# Fitting a nanobody to a helix, loop and strand of Prp

How does a binder grip a surface where polar side chains and backbone groups, all comfortable in water, lie among small hydrophobic patches? It must replace the hydrogen bonds to water that it breaks while fitting closely over the exposed carbon. That is the problem at this site on the bacterial ribosomal processing cysteine protease Prp.

Target sequence: MLKVRFREDGRGRLSSFSAEGHVEYAVETDDVVCAAASAILQAAWLGLQEHLQIAVEAERSPGTLRLRWGEDGRASREAQAVLGTARLAIETLARQYPQNIAVSTARD

Starting nanobody: QVQLVESGGGLVQAGGSLRLSCAASGFTGPIYFEAWYRQAPGKEREWVAAIFVRRDSIKYADSVKGRFTISRDNAKNTVYLQMNSLKPEDTAVYYCYVQSDDSYWGQGTQVTVSA

A model of the two together, with the target as the first chain:
């Protein structure tokens, strides 16, 4: 199961996201769903860092990705649109494939 | 294998200048993003200046714009932060950050600006 967590700051602006994978080989039946979710999150990262030139702090390890950004990304309407679109897409996948993806949003 | 070695921090009076260096070695993949971050006591780490390597562009946080300059010496694989017109508010630990196939942080260098 892939677990995706978004965070909002005290003003409701998206400020970070993380993705963590649990590998249950005995029950894993749809690698395509997890690949789709990963592609959406990586597209958001590219959109923030490479397209919008927002400083993104990335932390990667096996099965884990964490991204966060400062005020430039939080205050950017374009960045919030990229992130909001990614969140909607992940939520849509999680509704369709609840055994494969869990998604939540936490507020500070 | 990968090493980021920071230098140039110290104590300086307000209005003074410092130049931070970050020597990078051991990278086997491309470098995509290079930045300086800082963390003052009791505050979150914040971005200061960045080089977006693929776009060949440079950006600064509003608080340092016009006073700080980030630059790169490709021959030495070294990133610099020239800090001019320093203020007591610039007092922090400054960290070099490099994004390649993985993300790497330096250990930090202390900058202290006295009034």
């Amino acid at each position: 199961m892939l677990k995706v967590r978004f965070r909002e700051d005290g003003r409701g602006r998206l400020s970070s996201f993380s993705a963590e994978g649990h590998v249950e080989y005995a029950v894993e039946t749809d690698d395509v769903v997890c690949a789709a979710a990963s592609a959406i999150l990586q597209a958001a990262w590219l959109g923030l860092q490479e397209h919008l030139q927002i400083a993104v702090e990335a932390e990667r390890s096996p099965g884990t990705l964490r991204l966060r950004w400062g005020e430039d990304g939080r205050a950017s309407r374009e960045a919030q649109a990229v992130l909001g679109t990614a969140r909607l897409a992940i939520e849509t996948l999680a509704r369709q494939y609840p055994q494969n993806i869990a998604v939540s949003t936490a507020r500070d | 294998q990968v090493q980021l070695v920071e230098s140039g921090g110290g104590l300086v009076q307000a209005g003074g200048s410092l130049r931070l260096s970050c020597a990078a070695s051991g990278f086997t993949g491309p470098i995509y993003f290079e930045a300086w971050y800082r963390q003052a006591p009791g505050k979150e780490r914040e971005w200061v200046a960045a080089i977006f390597v693929r776009r060949d562009s440079i950006k600064y946080a509003d608080s340092v714009k016009g006073r700080f300059t980030i630059s790169r010496d490709n021959a030495k694989n070294t990133v610099y932060l020239q800090m001019n017109s320093l203020k007591p508010e610039d007092t922090a630990v400054y960290y070099c950050y490099v994004q390649s196939d993985d993300s790497y942080w330096g250990q930090g260098t202390q900058v202290t600006v006295s009034a």

All structures and outcomes here are computed rather than measured, and real binding may differ.

The target site runs from a helix bearing Trp45, Gln49 and Glu50, through a loop spanning Gln53 to Val56, into a strand from Glu57 to Arg60. Numbering is sequential along each chain, with no antibody scheme. Every swap is made in the binder and judged against the parent sequence, the best design so far.

## Trial 1

Serine 57, in the binder's CDR2 loop, hydrogen-bonds to target Gln53. How would you tag serine 57 to threonine: better, worse or tie?

Prediction: Worse, so serine stays. Threonine keeps the bond and adds packing on Gln53, but binder Ser100 and Asp101 lose their backbone bonds to target Arg60. The local contacts do not explain the setback.

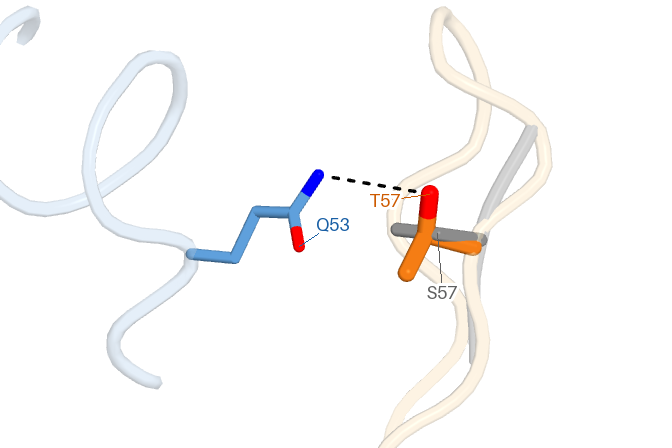
Serine 57 to threonine beside target Gln53, with the old side chain gray, the new one orange and the target blue. These views use one predicted model apiece and draw its polar contacts as dashes; the text goes by what most predictions agree on, which may be fewer bonds.

## Trial 2

In CDR3, aspartate 101 bonds to target Arg60 through its backbone. Is predicted binding worse or better with aspartate 101 to glycine?

Prediction: Better, and this becomes the parent sequence. Glycine keeps the bond, which needs no side chain. Binder Arg54 gains a salt bridge to target Glu50, while binder Lys59 and Ser100 lose hydrogen bonds to target Leu52 and Arg60, respectively. Added flexibility may let this particular sequence settle differently.

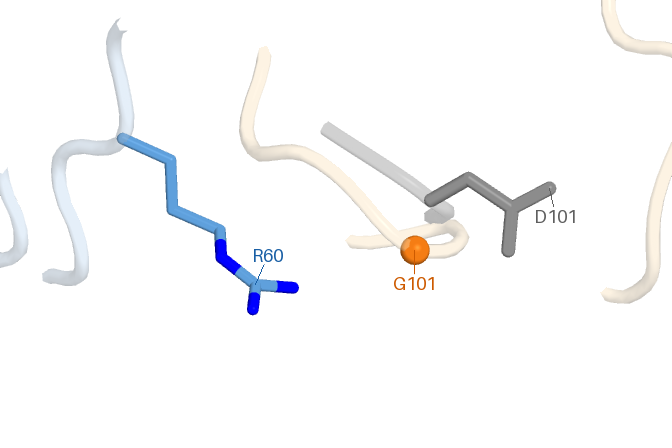
Aspartate 101 to glycine beside target Arg60.

## Trial 3

Binder Gly101 bonds to target Arg60, which binder Asp102 only grazes. Suppose we swap glycine 101 to lysine and aspartate 102 to histidine. What happens?

Prediction: Binding probably weakens greatly, and the pair is dropped. Neither new residue holds a steady contact, and binder Phe52 and Gln99 let go of target Gln49. Lysine may be repelled by the positive Arg60, but the swaps cannot be judged separately.

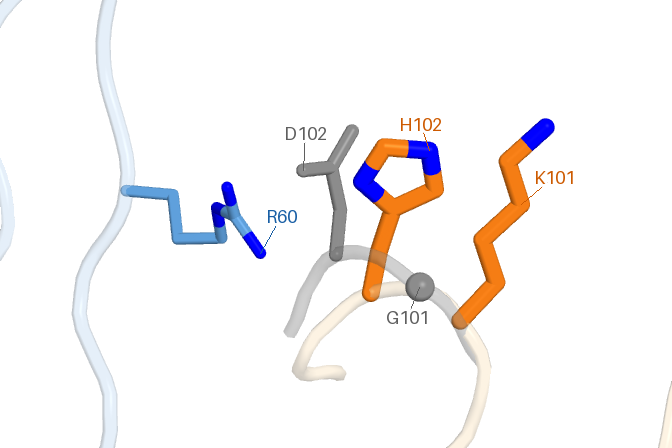
Glycine 101 to lysine and aspartate 102 to histidine, near target Arg60.

## Trial 4

Phenylalanine 52 in CDR2 rests against target Gln49, Gln53 and Ile54. True or false: phenylalanine 52 to leucine changes predicted binding very little.

Prediction: False; it deteriorates sharply, and phenylalanine stays. The variant cannot be placed reliably on the target. Leucine is also hydrophobic, but probably cannot cover the junction of helix and loop as a broad ring does.

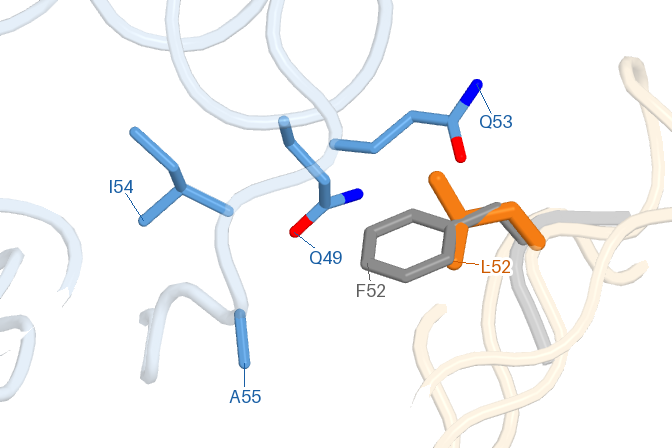
Phenylalanine 52 to leucine, overlaid on the parent's pose, with target Gln49, Gln53, Ile54 and Ala55.

## Trial 5

Glutamine 99 in CDR3 hydrogen-bonds to target Gln49 and the backbone of target Val56. Is glutamine 99 to tyrosine better, worse or a tie?

Prediction: Far worse, and the parent sequence stands. No convincing bound arrangement emerges. Glutamine's slim amide donates and accepts hydrogen bonds, a pattern that a bulky phenol probably cannot reproduce in the same space.

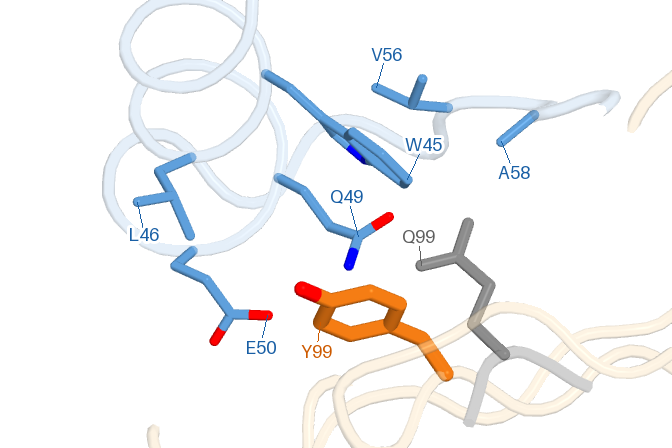
Glutamine 99 to tyrosine among target Trp45, Gln49 and Val56.

## Trial 6

Tyrosine 32 in CDR1 brushes target Glu50, while binder Phe52 covers target Gln49, Gln53 and Ile54. Is modelled binding worse or better with tyrosine 32 to phenylalanine plus phenylalanine 52 to alanine?

Prediction: Much worse, so neither is kept. The binder's placement becomes uncertain. Trial 4 makes the missing ring at 52 the likelier cause, though this pair does not isolate it.

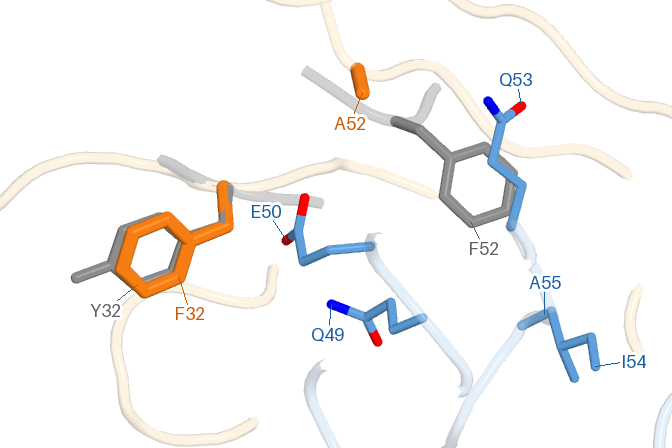
Tyrosine 32 to phenylalanine and phenylalanine 52 to alanine, overlaid on the parent's pose, with target Gln49, Glu50, Gln53 and Ile54.

## Trial 7

Phenylalanine 33 in CDR1 lies against target Gln49 and Ala55. Suppose we swap phenylalanine 33 to leucine. What becomes of binding?

Prediction: It likely improves, and leucine joins the parent sequence. Leu33 keeps both contacts. Binder Phe52 now reaches target Ala55 and binder Gln99 meets target Trp45, although the salt bridge from binder Arg54 is lost. The smaller side chain may let its neighbours sit closer.

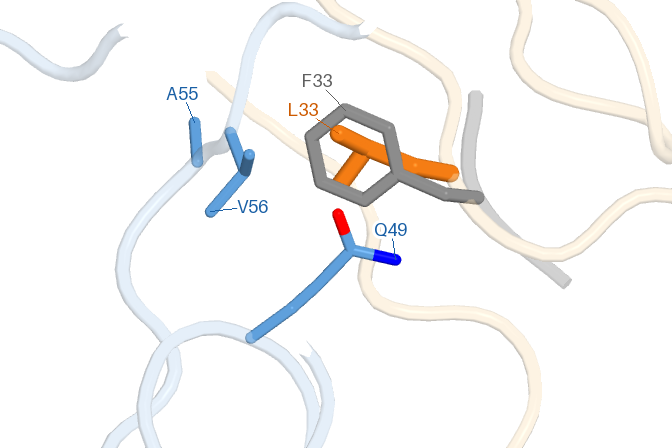
Phenylalanine 33 to leucine with target Gln49, Ala55 and Val56.

## Trial 8

Binder Ser57 still bonds to target Gln53. True or false: in this parent sequence, serine 57 to threonine makes little difference.

Prediction: True, and serine is retained. Threonine again keeps the bond and adds packing, without evident benefit. The same swap fares worse in trial 1, so its effect seems to depend on the surrounding sequence.

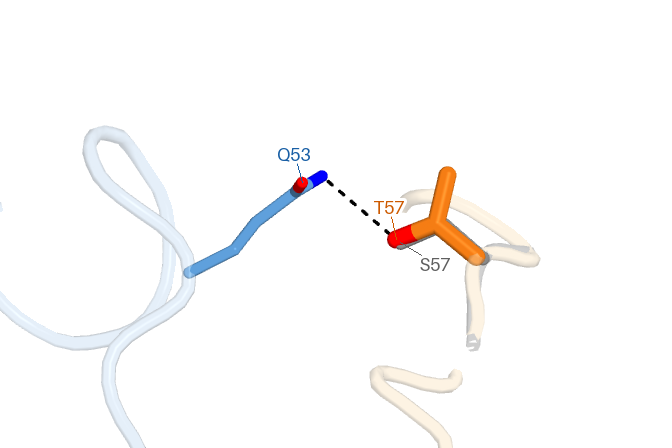
Serine 57 to threonine next to target Gln53.

## Trial 9

Tyrosine 97 in CDR3 bonds to the backbone of target Val56 and Ala58 and leans on target Glu57. Which tag fits tyrosine 97 to glutamate: better, worse or tie?

Prediction: Worse by a wide margin, so tyrosine stays. Glutamate finds no lasting contact, and packing by binder Leu33, Trp47 and Gln99 thins, despite polar contacts gained in CDR2. Glutamate is probably too short to replace tyrosine, and it brings negative charge near target Glu57.

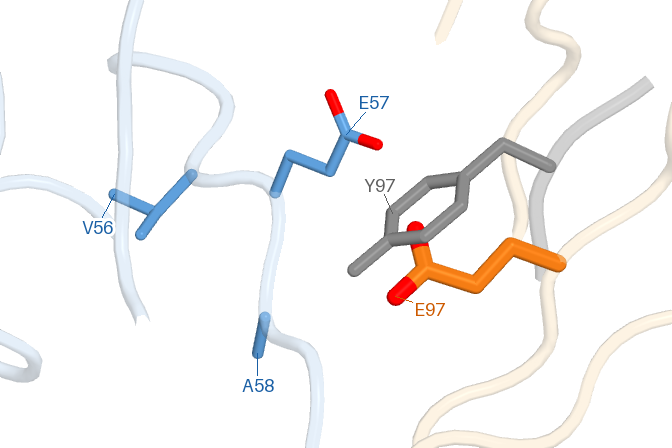
Tyrosine 97 to glutamate with target Val56, Glu57 and Ala58.

## Trial 10

Binder Tyr97 offers both a ring and a hydroxyl to target residues Val56 through Ala58. Is expected binding worse or better with tyrosine 97 to tryptophan?

Prediction: Far worse, and the swap is discarded. There is no dependable pose to inspect. Aromatic character alone appears insufficient, perhaps because tryptophan is wider and lacks the hydroxyl.

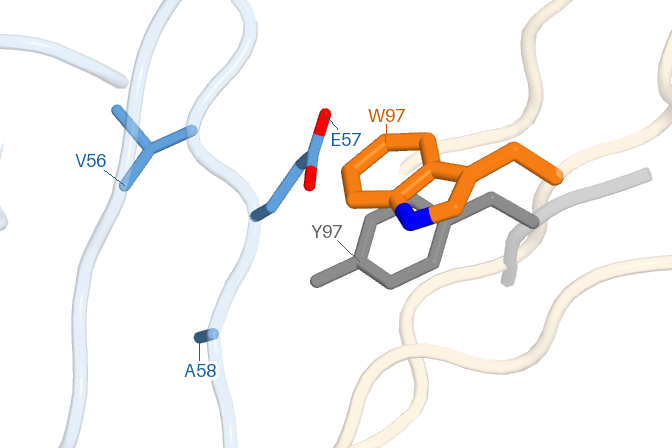
Tyrosine 97 to tryptophan with target Val56, Glu57 and Ala58.

## Trial 11

Binder Phe52 now touches target Ala55 as well as Gln49, Gln53 and Ile54. Suppose phenylalanine 52 to leucine is made in this setting. What follows?

Prediction: Binding probably weakens severely, and the ring stays. Again the complex is poorly defined. The swap that helps at position 33 hurts here, which suggests that the two sites call for different shapes.

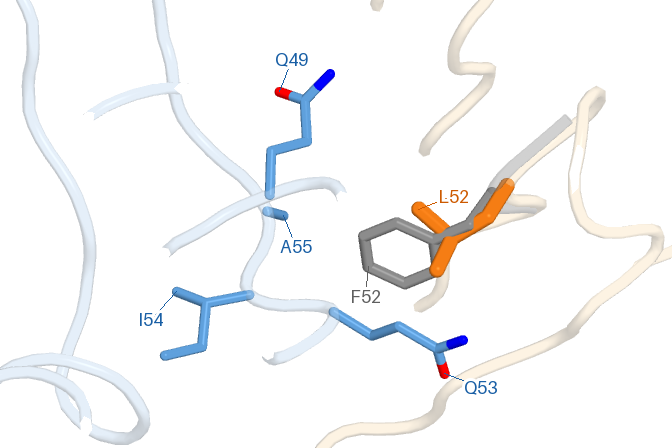
Phenylalanine 52 to leucine, superposed on the parent's pose, with target Gln49, Gln53, Ile54 and Ala55.

## Trial 12

In the current parent sequence, Gly101 only skims target Arg60. True or false: glycine 101 to serine leaves computed binding nearly unchanged.

Prediction: True, so glycine remains. Serine makes a backbone bond to Arg60, but such a bond may gain little over the bonds to water that it replaces.

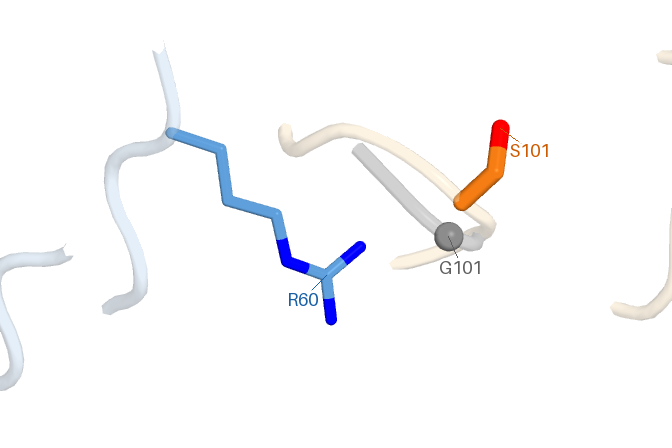
Glycine 101 to serine beside target Arg60.

## Trial 13

The ring of binder Phe52 spans target Gln49 and the loop from Gln53 to Ala55. Would you call phenylalanine 52 to isoleucine better, worse or a tie?

Prediction: Much worse, leaving the parent sequence in place. No trustworthy placement is found. Isoleucine branches nearer the backbone than leucine, yet neither substitutes, which points to a need for the ring's size or flat face.

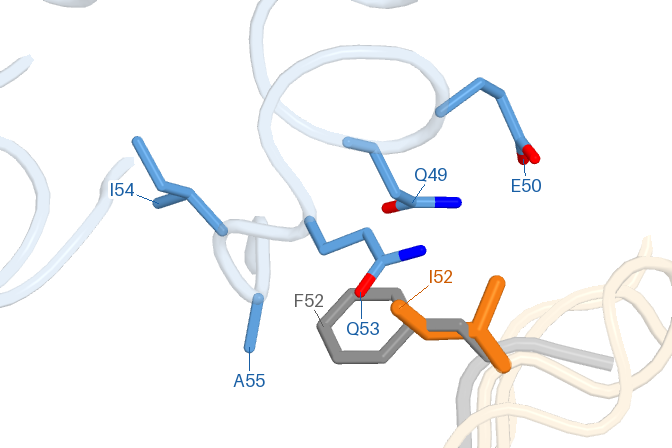
Phenylalanine 52 to isoleucine, overlaid on the parent's pose, with target Gln49, Glu50, Gln53, Ile54 and Ala55.

## Trial 14

Binder Gln99 touches target Trp45 and bonds to target Gln49 and Val56, while serine 103 in CDR3 bonds to the backbone of target Ala58. Is predicted binding worse or better with glutamine 99 to isoleucine and serine 103 to leucine?

Prediction: Far worse, and both are dropped. The bound geometry is unresolved. Neither new side chain can hydrogen-bond, so either may leave polar target groups without partners.

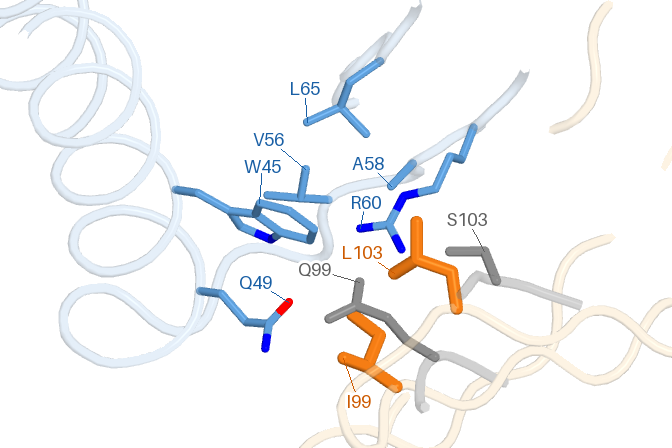
Glutamine 99 to isoleucine and serine 103 to leucine, with target Trp45, Gln49, Val56 and Ala58.

## Trial 15

Binder Tyr32 lightly touches target Gln49 and Glu50, and binder Ser103 bonds to target Ala58. Suppose we swap tyrosine 32 to threonine and serine 103 to glycine. How does binding respond?

Prediction: It likely improves, and both enter the parent sequence. Thr32 remains peripheral, while Gly103 bonds backbone to backbone with target Ala58. Binder Tyr97 gains packing on target Val56, and binder Asp102 lies against target Arg60 and bonds to its backbone. Glycine may let CDR3 approach the strand more closely, but neither swap can claim the credit alone.

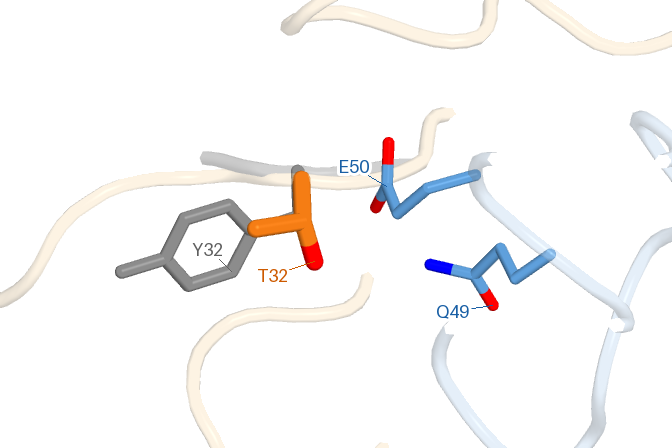
Tyrosine 32 to threonine with target Gln49 and Glu50.

## Trial 16

Binder Gln99 engages target Trp45, Gln49 and Val56, and the backbone of binder Gly101 bonds to target Arg60. True or false: glutamine 99 to glutamate with glycine 101 to aspartate hardly alters modelled binding.

Prediction: False; it deteriorates greatly, and neither is adopted. The variant has no reliable docking position. Glutamate has glutamine's shape but trades its hydrogen-bond donor for a charge, which may be costly to bury. This trial alone cannot separate the swaps.

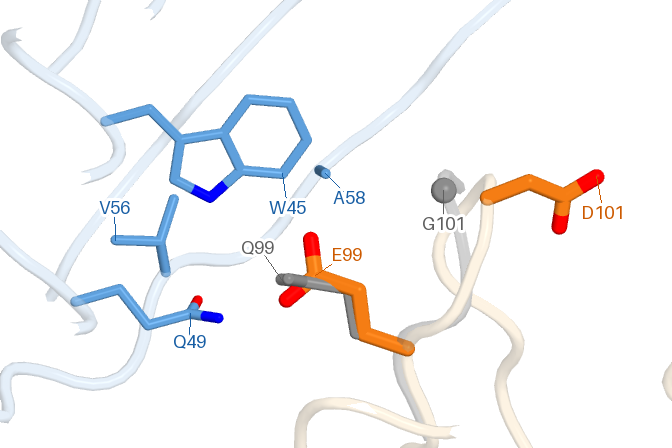
Glutamine 99 to glutamate and glycine 101 to aspartate, overlaid on the parent's pose, with target Trp45, Gln49, Val56 and Ala58.

## Trial 17

The hydroxyl of binder Ser57 bonds to target Gln53. Better, worse or tie for serine 57 to asparagine?

Prediction: Tie, so serine stays. Like threonine, asparagine preserves the bond and adds packing on Gln53. Extra contact with this polar side chain seems to bring no advantage.

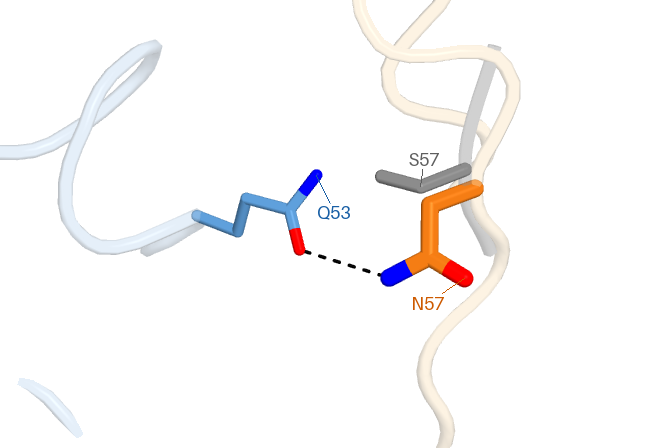
Serine 57 to asparagine beside target Gln53.

## Trial 18

Binder Asp102 rests on target Arg60 and bonds to its backbone. Is expected binding worse or better with aspartate 102 to glycine?

Prediction: Neither; it is about the same, and aspartate is kept. Glycine makes only glancing contact with target Ala58 and Arg60. The aspartate's contacts apparently contribute little overall, perhaps because shedding water from its charge offsets them.

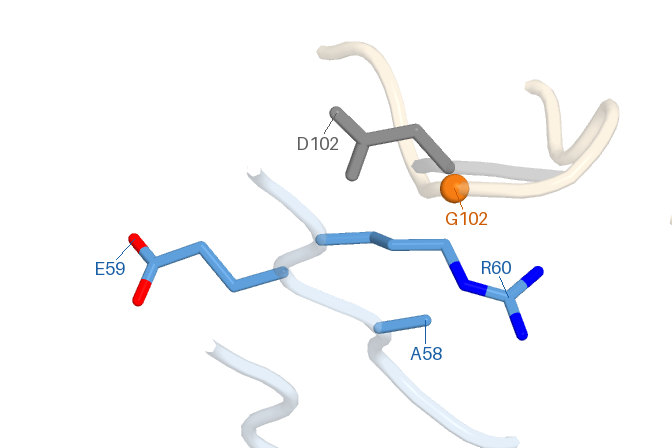
Aspartate 102 to glycine with target Ala58, Glu59 and Arg60.

## Trial 19

Binder Gly101 holds target Arg60 through a backbone bond. Suppose glycine 101 to aspartate is made alone. What happens to binding?

Prediction: Probably very little, and glycine stays. The backbone bond persists. Glycine's advantage in trial 2 therefore seems specific to that earlier sequence, and the large loss in trial 16 most likely comes from glutamate at 99.

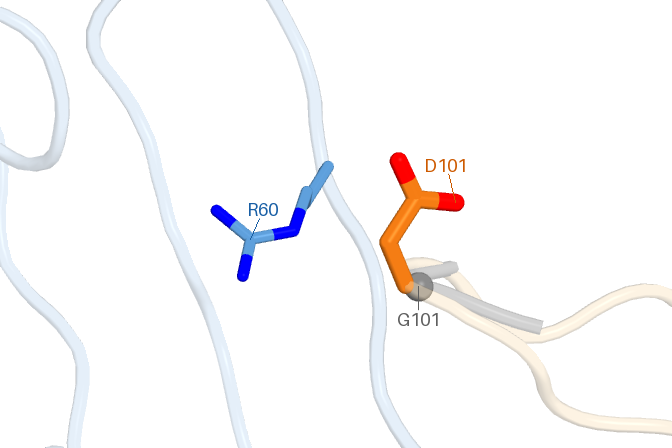
Glycine 101 to aspartate beside target Arg60.

## What this target wants

The best design comes from trial 15 and is predicted to bind far better than the start. It carries tyrosine 32 to threonine, phenylalanine 33 to leucine, aspartate 101 to glycine and serine 103 to glycine.

Final nanobody: QVQLVESGGGLVQAGGSLRLSCAASGFTGPITLEAWYRQAPGKEREWVAAIFVRRDSIKYADSVKGRFTISRDNAKNTVYLQMNSLKPEDTAVYYCYVQSGDGYWGQGTQVTVSA

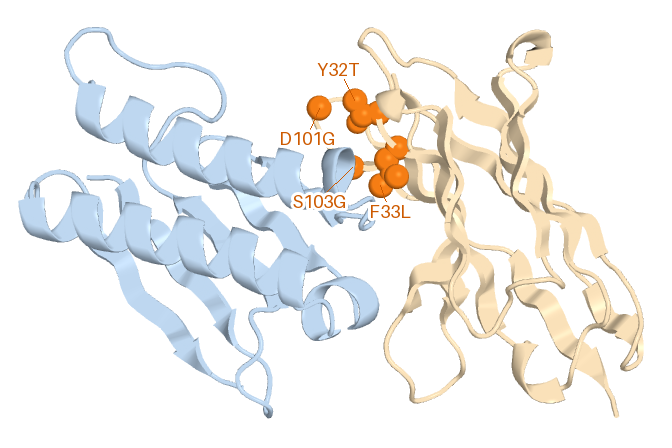
The whole final complex, with the target pale blue, the binder pale orange and side chains that differ from the start as orange spheres.

The predictions favor an interface carried by binder positions 52, 97 and 99. Phenylalanine at 52 lays a flat ring across the target's helix and loop. Tyrosine at 97 combines packing with hydrogen bonds to the backbone of target Val56 and Ala58. Glutamine at 99 offers a neutral amide to target Gln49 and Val56 while resting on Trp45.

Around these anchors, the predictions favor some smaller side chains: leucine at 33, and threonine at 32 together with glycine at 103. Binder position 57 accepts small polar residues, though none tried beats serine. Position 101 contacts the target through its backbone and tolerates glycine, serine or aspartate in the later sequences, and 102 can do without its side chain.

The swaps to avoid, by these predictions, are aliphatic residues at 52, glutamate or tryptophan at 97, and tyrosine or, probably, glutamate at 99. The same goes for lysine at 101 paired with histidine at 102, and for hydrophobic residues placed together at 99 and 103, where the target presents polar groups that need partners.